The target is PTS sugar transporter subunit IIA: MLSDYFTENSVNLDVPANSPEEAIECAGRILVKEHKVAKPYVESMIENYHKLGSYIVIAPNIAMPHAAPGDYVYTPCVSFVRLSSPICFNHPTNDPVRFVFAVGARTGLAHLSMLKDLSKFLMNSENIETLSEIHSNSEFISLLKKGGKENEGD

The starting nanobody, numbered sequentially rather than by an antibody scheme, is: QVKLEESGGGSVQAGGSLRLSCAASGHSFYILDAGWFRQVPGKEREGVARINSLNGNTWYADSVRDRFTISQDNAKNTVYLQMNSLKLEDTAIYYCTLIVLDLDGDGKEYRVWGQGTQVTVSS

Computed backbone of the complex, before any changes:
Amino acid sequence: MLSDYFTENSVNLDVPANSPEEAIECAGRILVKEHKVAKPYVESMIENYHKLGSYIVIAPNIAMPHAAPGDYVYTPCVSFVRLSSPICFNHPTNDPVRFVFAVGARTGLAHLSMLKDLSKFLMNSENIETLSEIHSNSEFISLLKKGGKENEGD
Amino acid sequence: QVKLEESGGGSVQAGGSLRLSCAASGHSFYILDAGWFRQVPGKEREGVARINSLNGNTWYADSVRDRFTISQDNAKNTVYLQMNSLKLEDTAIYYCTLIVLDLDGDGKEYRVWGQGTQVTVSS
């Protein structure tokens, strides 16, 4: 279940950032503060964005930064940041980005599974509209539980 | 470690069609993103089409929109570019590129490029 990766501590709403690198860092710092990843993982996510480009902007307004699975990730984890102002990640159609989901996994199979689960949730336009309107971290957690149930039947 | 084999290029008259194929081979990988770029000698390489393999979303350059279609067959690890209504301006070397996730080796994501295949459109 996607909701199993989040607590209220995994979420920051209305975060200022002036660049893709700052946005990725904000999302990555949540994972560091929760002791889910080592500090170098944040730099690895930024480096991955520089090397591989905007494919991490997987849907309109949404980036899913991540790095290679491995030893910097202590526990499979996801964080969510809603940016106070959208910023461009140089994606030809999905920019600007307002919603950032940083992902950490220990193995390639776990990594792929987490990316697929997030992608399913984020392709639902009602979920995306609600992300703009939530006012608390507990509302975000409630959305994940509802959205996960709606997508499991497929 | 993943290797790409491009095929389907060649010569065709204007108005004709070609289908490019890009078959990926390797051990235990997943294609995260796929695209086709093209290059006319003396010019910079330009993006033609992309597909996000996680959700199927596509993008096309304005010059090829409604004429070209990118698609993917996950069972065969193959990406296609169907090129219809070809124009003289479509003459170029076409390159397949993938971002792959290695599922068991070092677990890394890599960009891989094909060798390029020539497409020549004549009047």
């Amino acid at each position: 279940m996607l909701s199993d990766y989040f607590t209220e501590n995994s979420v920051n709403l209305d975060v200022p950032a002036n660049s893709p690198e700052e946005a990725i860092e904000c999302a990555g710092r949540i994972l560091v503060k929760e002791h889910k990843v080592a500090k170098p993982y944040v730099e690895s996510m930024i480096e991955n964005y520089h090397k591989l480009g905007s494919y991490i902007v997987i849907a309109p307004n949404i980036a899913m930064p991540h790095a290679a699975p491995g030893d910097y990730v202590y526990t499979p984890c996801v964080s969510f940041v809603r940016l106070s102002s959208p910023i461009c990640f140089n994606h030809p159609t999905n920019d600007p980005v307002r919603f950032v989901f940083a992902v950490g996994a220990r193995t390639g199979l776990a990594h792929l599974s987490m990316l697929k689960d997030l992608s399913k949730f984020l392709m639902n336009s009602e979920n995306i509209e609600t992300l703009s309107e939530i006012h608390s971290n507990s509302e975000f957690i409630s959305l994940l539980k509802k959205g996960g149930k709606e997508n499991e039947g497929d | 470690q993943v290797k790409l084999e491009e095929s389907g290029g060649g010569s065709v008259q204007a108005g004709g069609s070609l289908r490019l194929s890009c078959a990926a081979s390797g051990h235990s990988f997943y294609i995260l993103d796929a695209g086709w770029f093209r290059q006319v000698p003396g010019k910079e390489r330009e993006g033609v089409a992309r597909i996000n393999s996680l959700n199927g979303n596509t993008w096309y350059a304005d010059s090829v929109r409604d004429r070209f279609t990118i698609s993917q067959d996950n069972a065969k690890n193959t990406v296609y570019l169907q090129m219809n209504s070809l124009k003289l301006e479509d003459t170029a070397i076409y390159y397949c590129t993938l971002i792959v996730l290695d599922l068991d080796g070092d677990g890394k994501e890599y960009r891989v490029w094909g060798q390029g295949t020539q497409v020549t459109v004549s009047s």

All structures and outcomes here reflect a model's prediction of the interface, not laboratory measurement.

What happens when the binder's Tyr30 changes to Phe and Ile99 to Lys? Tyr30, in CDR1, rests on the target's Leu112 and Lys116, and Ile99, in CDR3, on its Leu52 and Tyr55.

The variant ranks far lower than the start, and the model cannot place it reliably. The likelier cause is the charged lysine facing a hydrophobic patch, since Phe30 gives up only a hydroxyl.

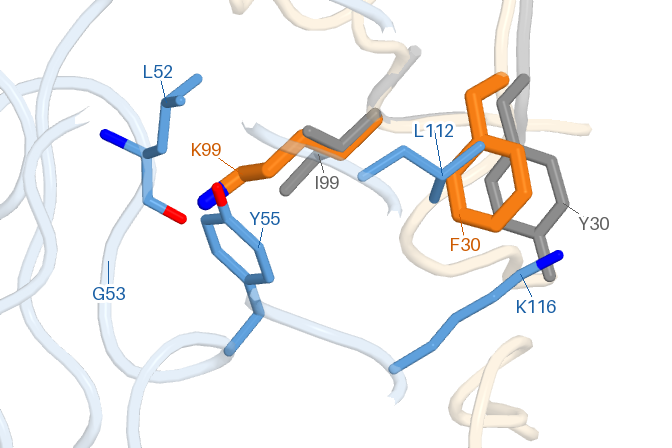
Tyr30 to Phe and Ile99 to Lys are overlaid on the earlier pose, with old side chains gray, new ones orange, and target residues including Leu52, Tyr55, Leu112 and Lys116 blue. Dashes in these pictures mark polar contacts in a single prediction; some don't hold up in repeat predictions, and the text doesn't count them.

How does the starting design respond to Arg50 to Gly and Trp59 to Leu, both in CDR2? Arg50 grazes target Ser54 and Pro92, while Trp59 lies against that proline.

Predicted binding is greatly reduced, and no dependable pose emerges. Shrinking both side chains may remove support around target Pro92, as aromatic rings pack well on prolines.

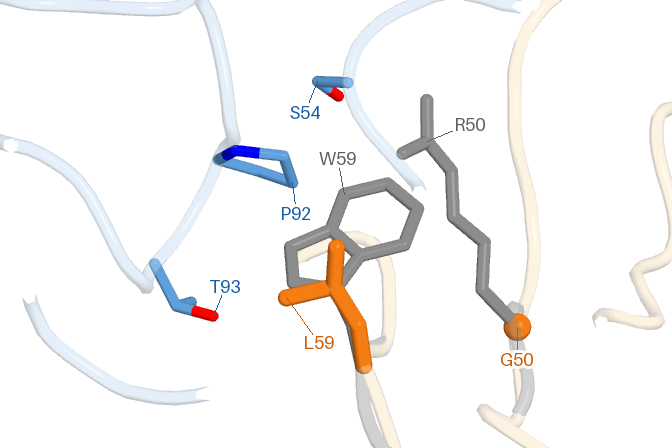
Arg50 to Gly and Trp59 to Leu are overlaid on the earlier pose beside target Ser54, Pro92 and Thr93.

What about Leu103 to Tyr and Glu109 to Pro in CDR3? Leu103 contacts target Gly108, Leu109 and Leu112, and Glu109 hydrogen-bonds to target Asn48, Tyr55, His66 and His111.

This is a better predicted binder and becomes the current lead. Tyr103 keeps the leucine's contacts and adds a backbone hydrogen bond with target Leu109, while Pro109 trades the polar network for packing on target His111. Binder Leu54 gains target Ser119, although binder Leu101 leaves target Leu112 and binder Lys108 nears the like-charged target Lys51. Proline may stiffen the loop and avoid the cost of burying a carboxylate, but this step cannot divide the credit.

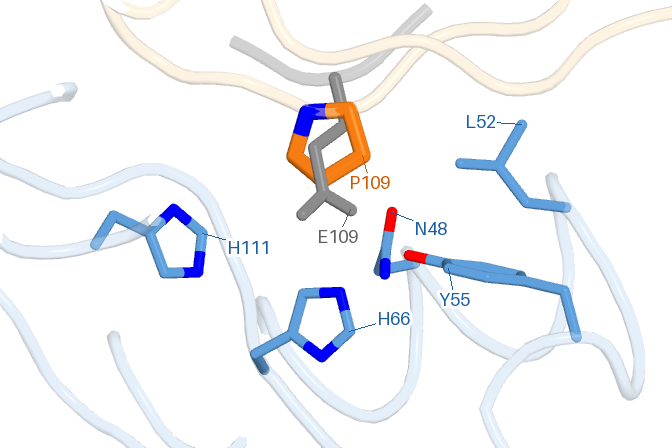
Glu109 to Pro is shown among target Asn48, Leu52, Tyr55, His66 and His111.

Where do Tyr30 to Phe and Asn55 to Tyr take this lead? Tyr30 still meets target Leu112 and Lys116. Asn55, in CDR2, hydrogen-bonds to the backbone of target Ile58 and touches target Met123.

Predicted binding is essentially unchanged, so neither substitution is kept. Phe30 holds the same contacts, which points to Lys99 as the problem in the first step. The new tyrosine spreads over target Ile58, Ala59, Pro60 and Met123, and binder Asn52 settles on target Ile58. That packing may offset losing the hydrogen bond and binder Leu54's contact with target Ser119.

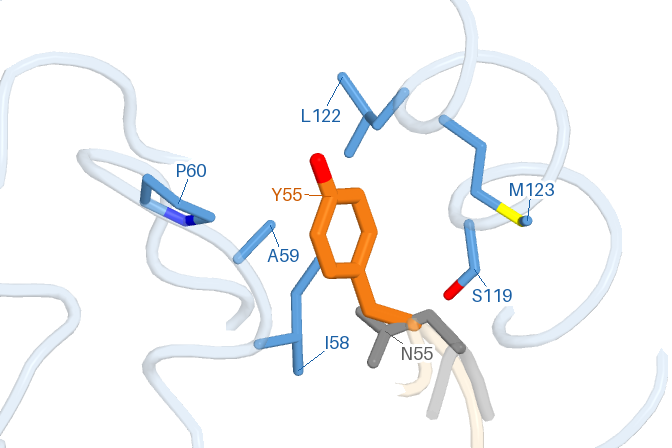
Asn55 to Tyr appears beside target Ile58, Ala59, Pro60 and Met123.

What follows from Tyr30 to Gln with Asn57 to Thr? The tyrosine covers target Leu112 and Lys116, and Asn57, in CDR2, hydrogen-bonds to target Asn94.

The pair is computed to be strongly unfavorable. Gln30 retains only target Leu112, and Thr57 exchanges the hydrogen bond for contact with target Met123. Binder Leu54 loses target Lys116 and Ser119, and binder Tyr103 loses target Leu112. Removing the ring plausibly loosens packing along this target helix, though Thr57 may contribute.

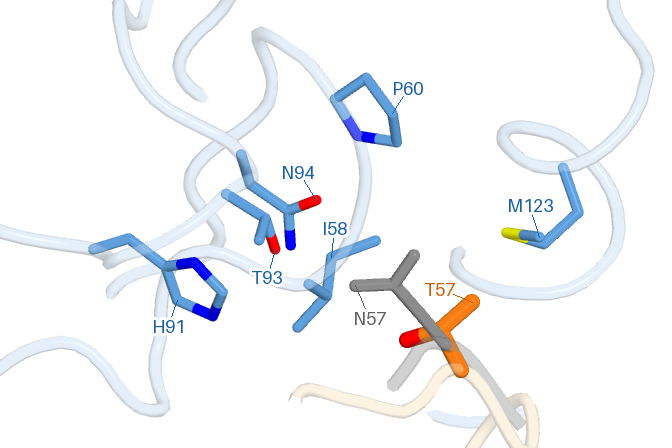
Asn57 to Thr is drawn with target residues including Asn94 and Met123.

How do Gly107 to His and Tyr110 to Glu fare in CDR3? The glycine's backbone hydrogen-bonds to target His111, while Tyr110 only skims target Leu52.

The variant ranks lower than the current lead. His107 rests on target Pro69 without the backbone bond, Glu110 stays marginal, and binder Leu54 loses target Ser119. Glycine may allow a loop shape that histidine adopts less easily.

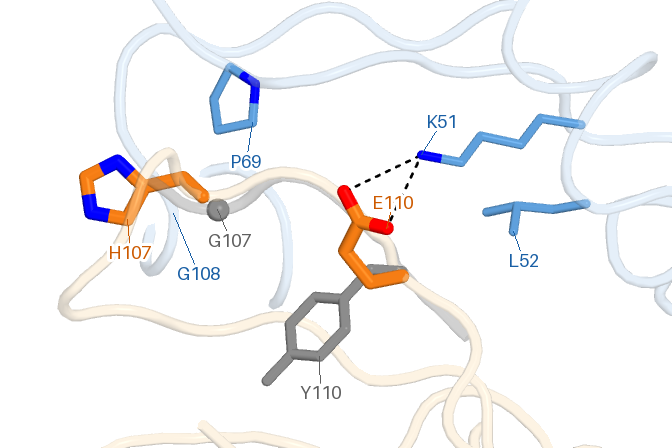
Gly107 to His and Tyr110 to Glu are shown with target Lys51, Leu52, Pro69 and Gly108.

What is the effect of Asp106 to Glu and Arg111 to Leu in the same loop? Asp106 brushes target Pro69, and Arg111 hydrogen-bonds to the backbone of target Leu52.

The result is a far poorer predicted binder with no trustworthy placement. Leucine's side chain cannot donate a hydrogen bond, making it a likelier culprit than the slightly longer acid.

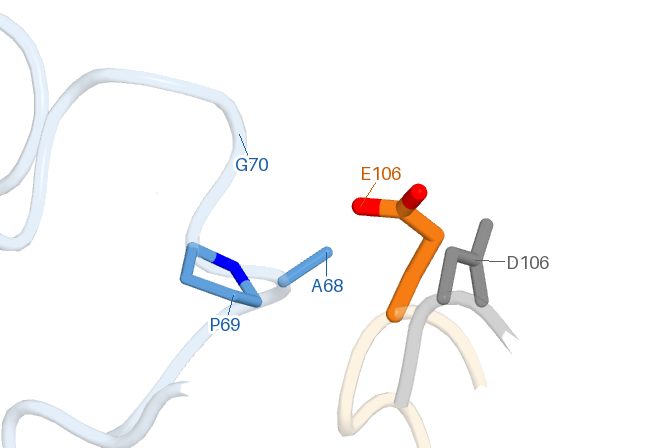
Asp106 to Glu appears near target Ala68, Pro69 and Gly70.

What if Asn55 changes to Thr and Tyr103 to Asp? Asn55 engages the target's Ile58 backbone and Met123. Tyr103 lies on target Gly108, Leu109 and Leu112, with a backbone bond to that Leu109.

The variant ranks about level, and the current lead stays. Thr55 preserves the asparagine's contacts and adds packing on target Ile58, whereas Asp103 scarcely reaches target Gly108 and Leu109. Binder Asn52 gains target Ile58 and binder Leu101 regains target Leu112, while binder Leu54 loses target Ser119. The gains may mask a cost at position 103.

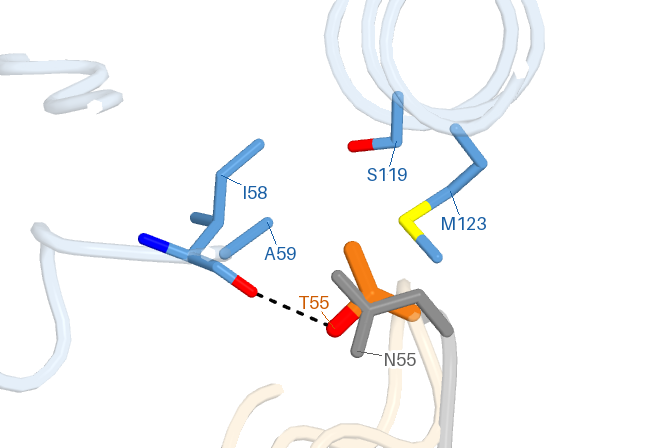
Asn55 to Thr is shown with target Ile58, Ala59, Ser119 and Met123.

How does CDR2 take Arg50 to Ile and Asn52 to Thr? In the current lead, Arg50 hydrogen-bonds to target Ser54, and Asn52 lightly touches target Tyr55 and Ile58.

Predicted binding is sharply reduced, and the pose becomes uncertain. Isoleucine cannot reproduce the bond to the serine, and the earlier loss of Arg50 went similarly, so suspicion falls on that position.

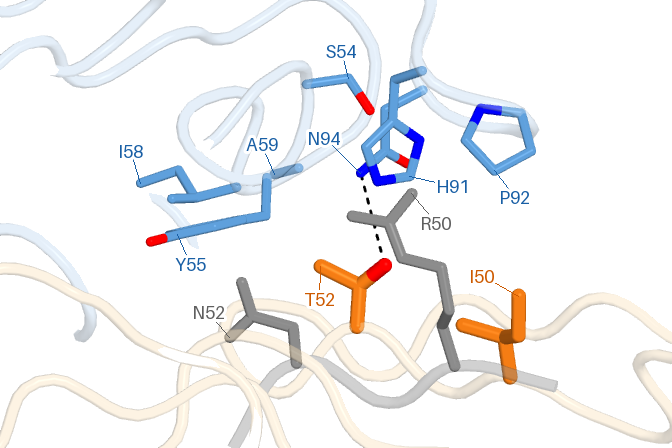
Arg50 to Ile and Asn52 to Thr are drawn near target Ser54, Tyr55, Ile58 and Pro92.

What comes of Ile99 to Trp with Arg111 to Pro? Ile99 sits against target Leu52 and Tyr55, and Arg111 bonds to that leucine's backbone.

By the model, this variant is much less likely to bind, and it has no reliable pose. Tryptophan may crowd the patch, while proline removes the arginine's hydrogen-bonding group and may distort the base of CDR3.

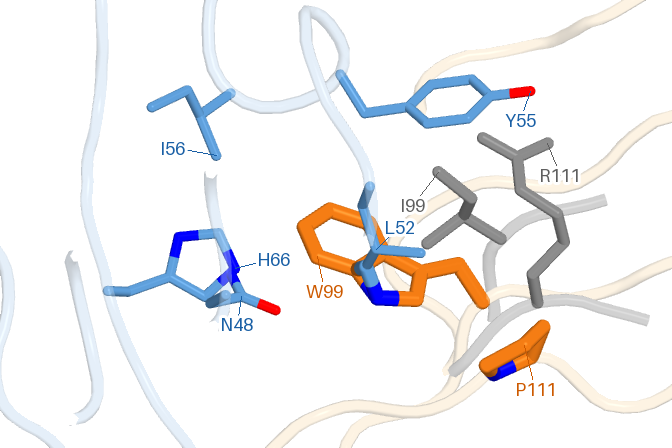
Ile99 to Trp and Arg111 to Pro appear with target Asn48, Leu52, Tyr55 and His66.

How does Arg111 to Pro fare alongside Tyr103 to Arg instead? Arg111 holds the backbone of target Leu52, and Tyr103 covers target Gly108, Leu109 and Leu112.

This pair also ranks far lower, without a convincing docked structure. Arginine seems a poor match for the target's leucines, but aspartate at 103 was tolerated, so the recurring loss of Arg111 is the stronger explanation.

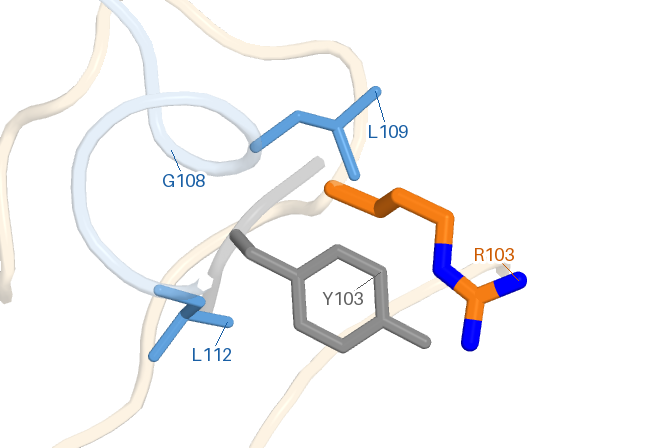
Tyr103 to Arg is shown against target Gly108, Leu109 and Leu112.

What do Asn52 to Thr and Tyr103 to Leu do together? Asn52 makes only glancing contact with target Tyr55 and Ile58. Tyr103 has its backbone bond to target Leu109 and its packing on target Gly108, Leu109 and Leu112.

Predicted binding is improved, and both substitutions pass into the current lead. Thr52 nestles against target Ile58, and the restored Leu103 covers the same patch as the tyrosine, minus the hydrogen bond. Binder Leu101 regains target Leu112, binder Gly105 forms a backbone bond with target Gly108, and binder Asp106 closes on target Pro69. Binder Lys108 no longer sits close to target Lys51, though binder Asn57 loses its bond to target Asn94.

Threonine's methyl group probably suits the isoleucine, and leucine may let CDR3 seat more closely. Thr52's presence here also adds to the earlier suspicion of Ile50.

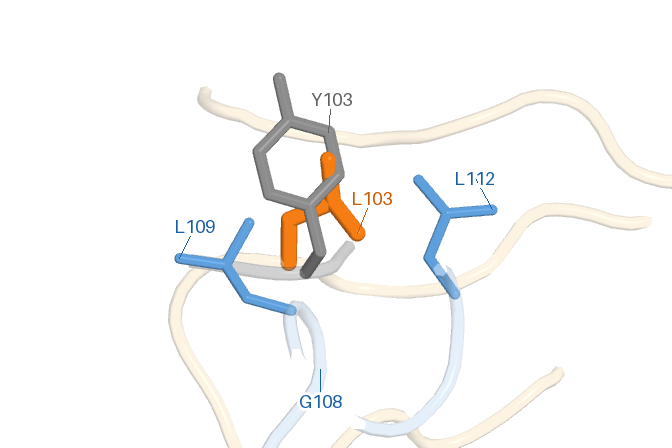
Tyr103 to Leu is shown against target Gly108, Leu109 and Leu112.

How does this lead respond to Asn55 to Ile and Asp106 to Ile? Asn55 bonds to the target's Ile58 backbone and touches its Met123, while Asp106 rests on target Pro69.

The variant is a poorer predicted binder. Ile55 contacts target Ile58, Ala59, Ser119 and Met123, and Ile106 keeps target Pro69. Binder Asn57 recovers its bond to target Asn94, but binder Leu54 loses target Leu115. Tyrosine at 55 also lacked the backbone bond without a net penalty, so Leu54's lost contact or the missing charge at 106 may matter more.

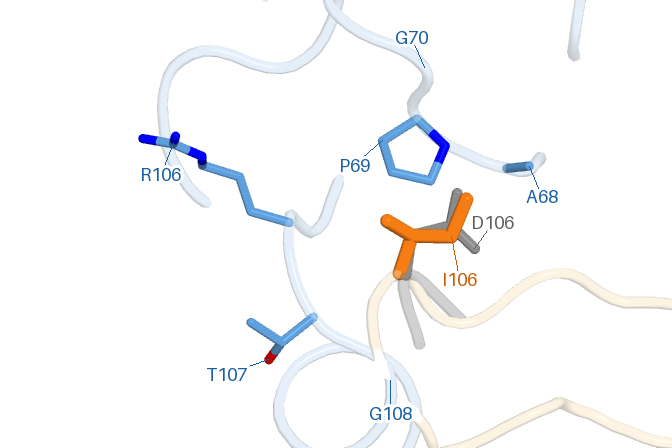
Asp106 to Ile appears near target Ala68, Pro69, Gly70 and Arg106.

What results from Leu54 to Tyr and Gly105 to Ala? Leu54, in CDR2, lies against target Leu115 and Lys116, and Gly105 shares a backbone hydrogen bond with target Gly108.

The change is computed to be highly unfavorable, leaving the binder's position unresolved. Tyrosine may be too bulky against the helix, or alanine's methyl may obstruct the close backbone approach.

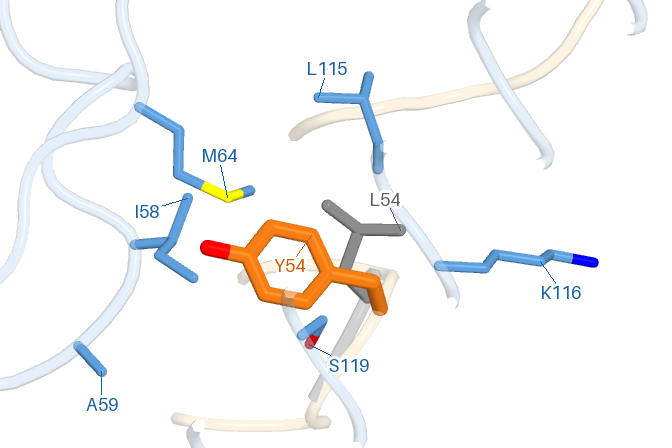
Leu54 to Tyr is overlaid on the earlier pose near target Met64, Leu115, Lys116 and Ser119.

What about Thr52 to Val and Pro109 to Val? Thr52 touches target Ile58, and Pro109 now sits among target Leu52, His66 and Ala67.

The variant ranks far lower. Val52 keeps target Ile58, while Val109 contacts target Leu52 and Tyr55. The binder's Leu101, Gly105 and Asp106 lose the target's His111, Gly108 and Pro69, respectively. These losses cluster in CDR3, suggesting that proline holds the loop in shape.

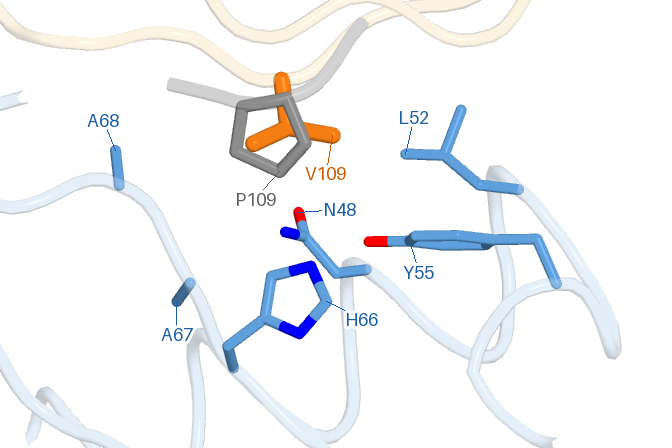
Pro109 to Val is drawn among target Leu52, Tyr55, His66 and Ala67.

What happens with Asp106 to Ser and Pro109 to Glu, which restores the original glutamate? Asp106 meets target Pro69, and Pro109 meets target Leu52, His66 and Ala67.

Predicted binding is greatly reduced, and the model settles on no clear pose. This fits a shaping role for proline. However, the starting design docked with Glu109, so that substitution alone may not explain the size of the drop.

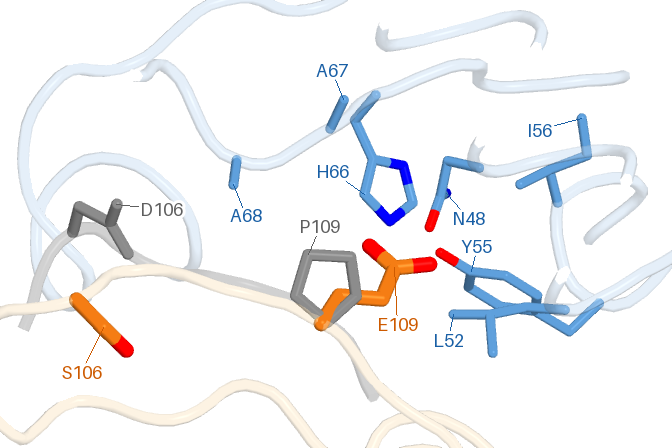
Asp106 to Ser and Pro109 to Glu are overlaid on the earlier pose with target Asn48, Leu52, Tyr55 and His66.

How do Arg50 to Asn and Gly105 to Thr compare with the current lead? Arg50 hydrogen-bonds to target Ser54, and Gly105 to the backbone of target Gly108.

The model finds the variant far less likely to bind and cannot position it with confidence. Asparagine may be too short to reach the serine, and threonine too large for the glycine's place. Either would fit the earlier steps at these positions.

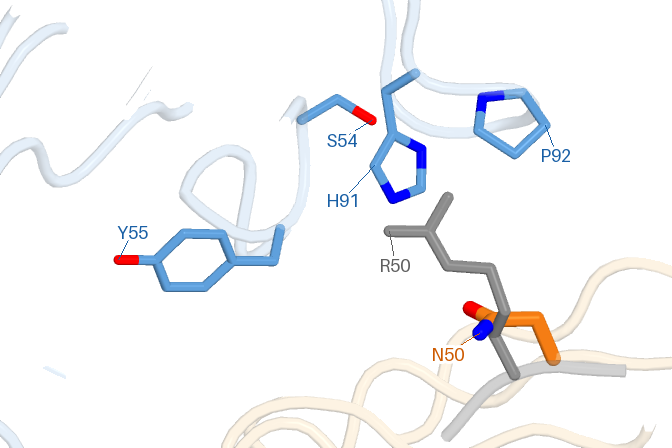
Arg50 to Asn appears beside target Ser54, Tyr55, His91 and Pro92.

What follows from Leu32 to Lys and Asp106 to Val? Leu32, in CDR1, grazes target Tyr55, His66 and Leu115, while Asp106 leans on target Pro69.

This is a much poorer predicted binder with no credible pose, so the current lead stands. Lysine may bring an unpaired charge into largely nonpolar surroundings. Valine could share the blame, since every variant replacing Asp106 ranks lower.

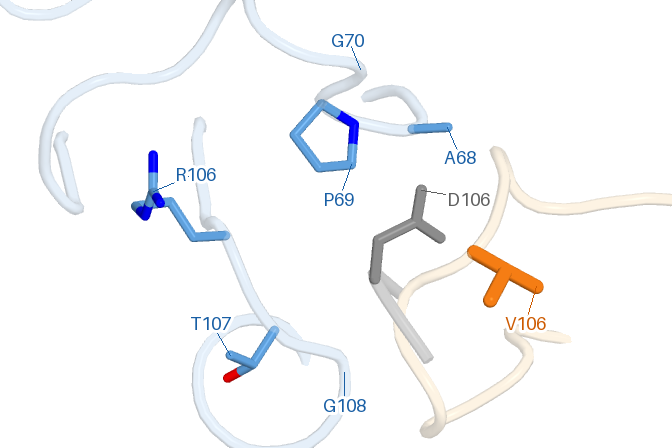
Asp106 to Val is overlaid on the earlier pose near target Ala68, Pro69, Gly70 and Arg106.

The best design overall is: QVKLEESGGGSVQAGGSLRLSCAASGHSFYILDAGWFRQVPGKEREGVARITSLNGNTWYADSVRDRFTISQDNAKNTVYLQMNSLKLEDTAIYYCTLIVLDLDGDGKPYRVWGQGTQVTVSS

It differs from the start by Asn52 to Thr and Glu109 to Pro, ranks far higher, and has a confidently predicted interface.

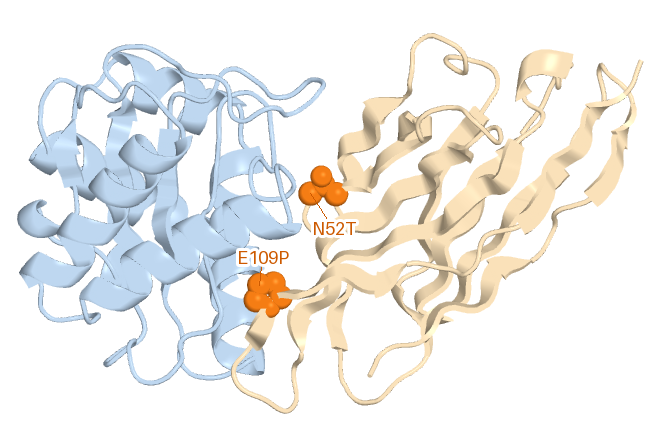
The whole final complex has the target in pale blue, the binder in pale orange, and the side chains that differ from the start as orange spheres.

The predictions favor a binder that covers this target's hydrophobic patches with well-fitted side chains. Aliphatic Ile99 meets target Leu52 and Tyr55. An aromatic ring at binder position 30 and leucines at 54, 101 and 103 line the target helix from Gly108 to Lys116, with 103 fairly tolerant. Small, branched Thr52 fits target Ile58, and Trp59 covers target Pro92 and Thr93. In CDR3, the model prefers proline at 109, aspartate at 106, and glycines at 105 and 107, whose backbones bond to the target. Long hydrogen-bond donors, Arg50 and Arg111, reach target Ser54 and the backbone of target Leu52, while binder position 55 accommodates Asn, Thr or Tyr.

Because the substitutions come in pairs, these individual roles remain inferences. Within that limit, the predictions argue against replacing either arginine, the proline or those glycines, putting lysine at binder positions 32 or 99, and forcing large aromatics into 54 or 99.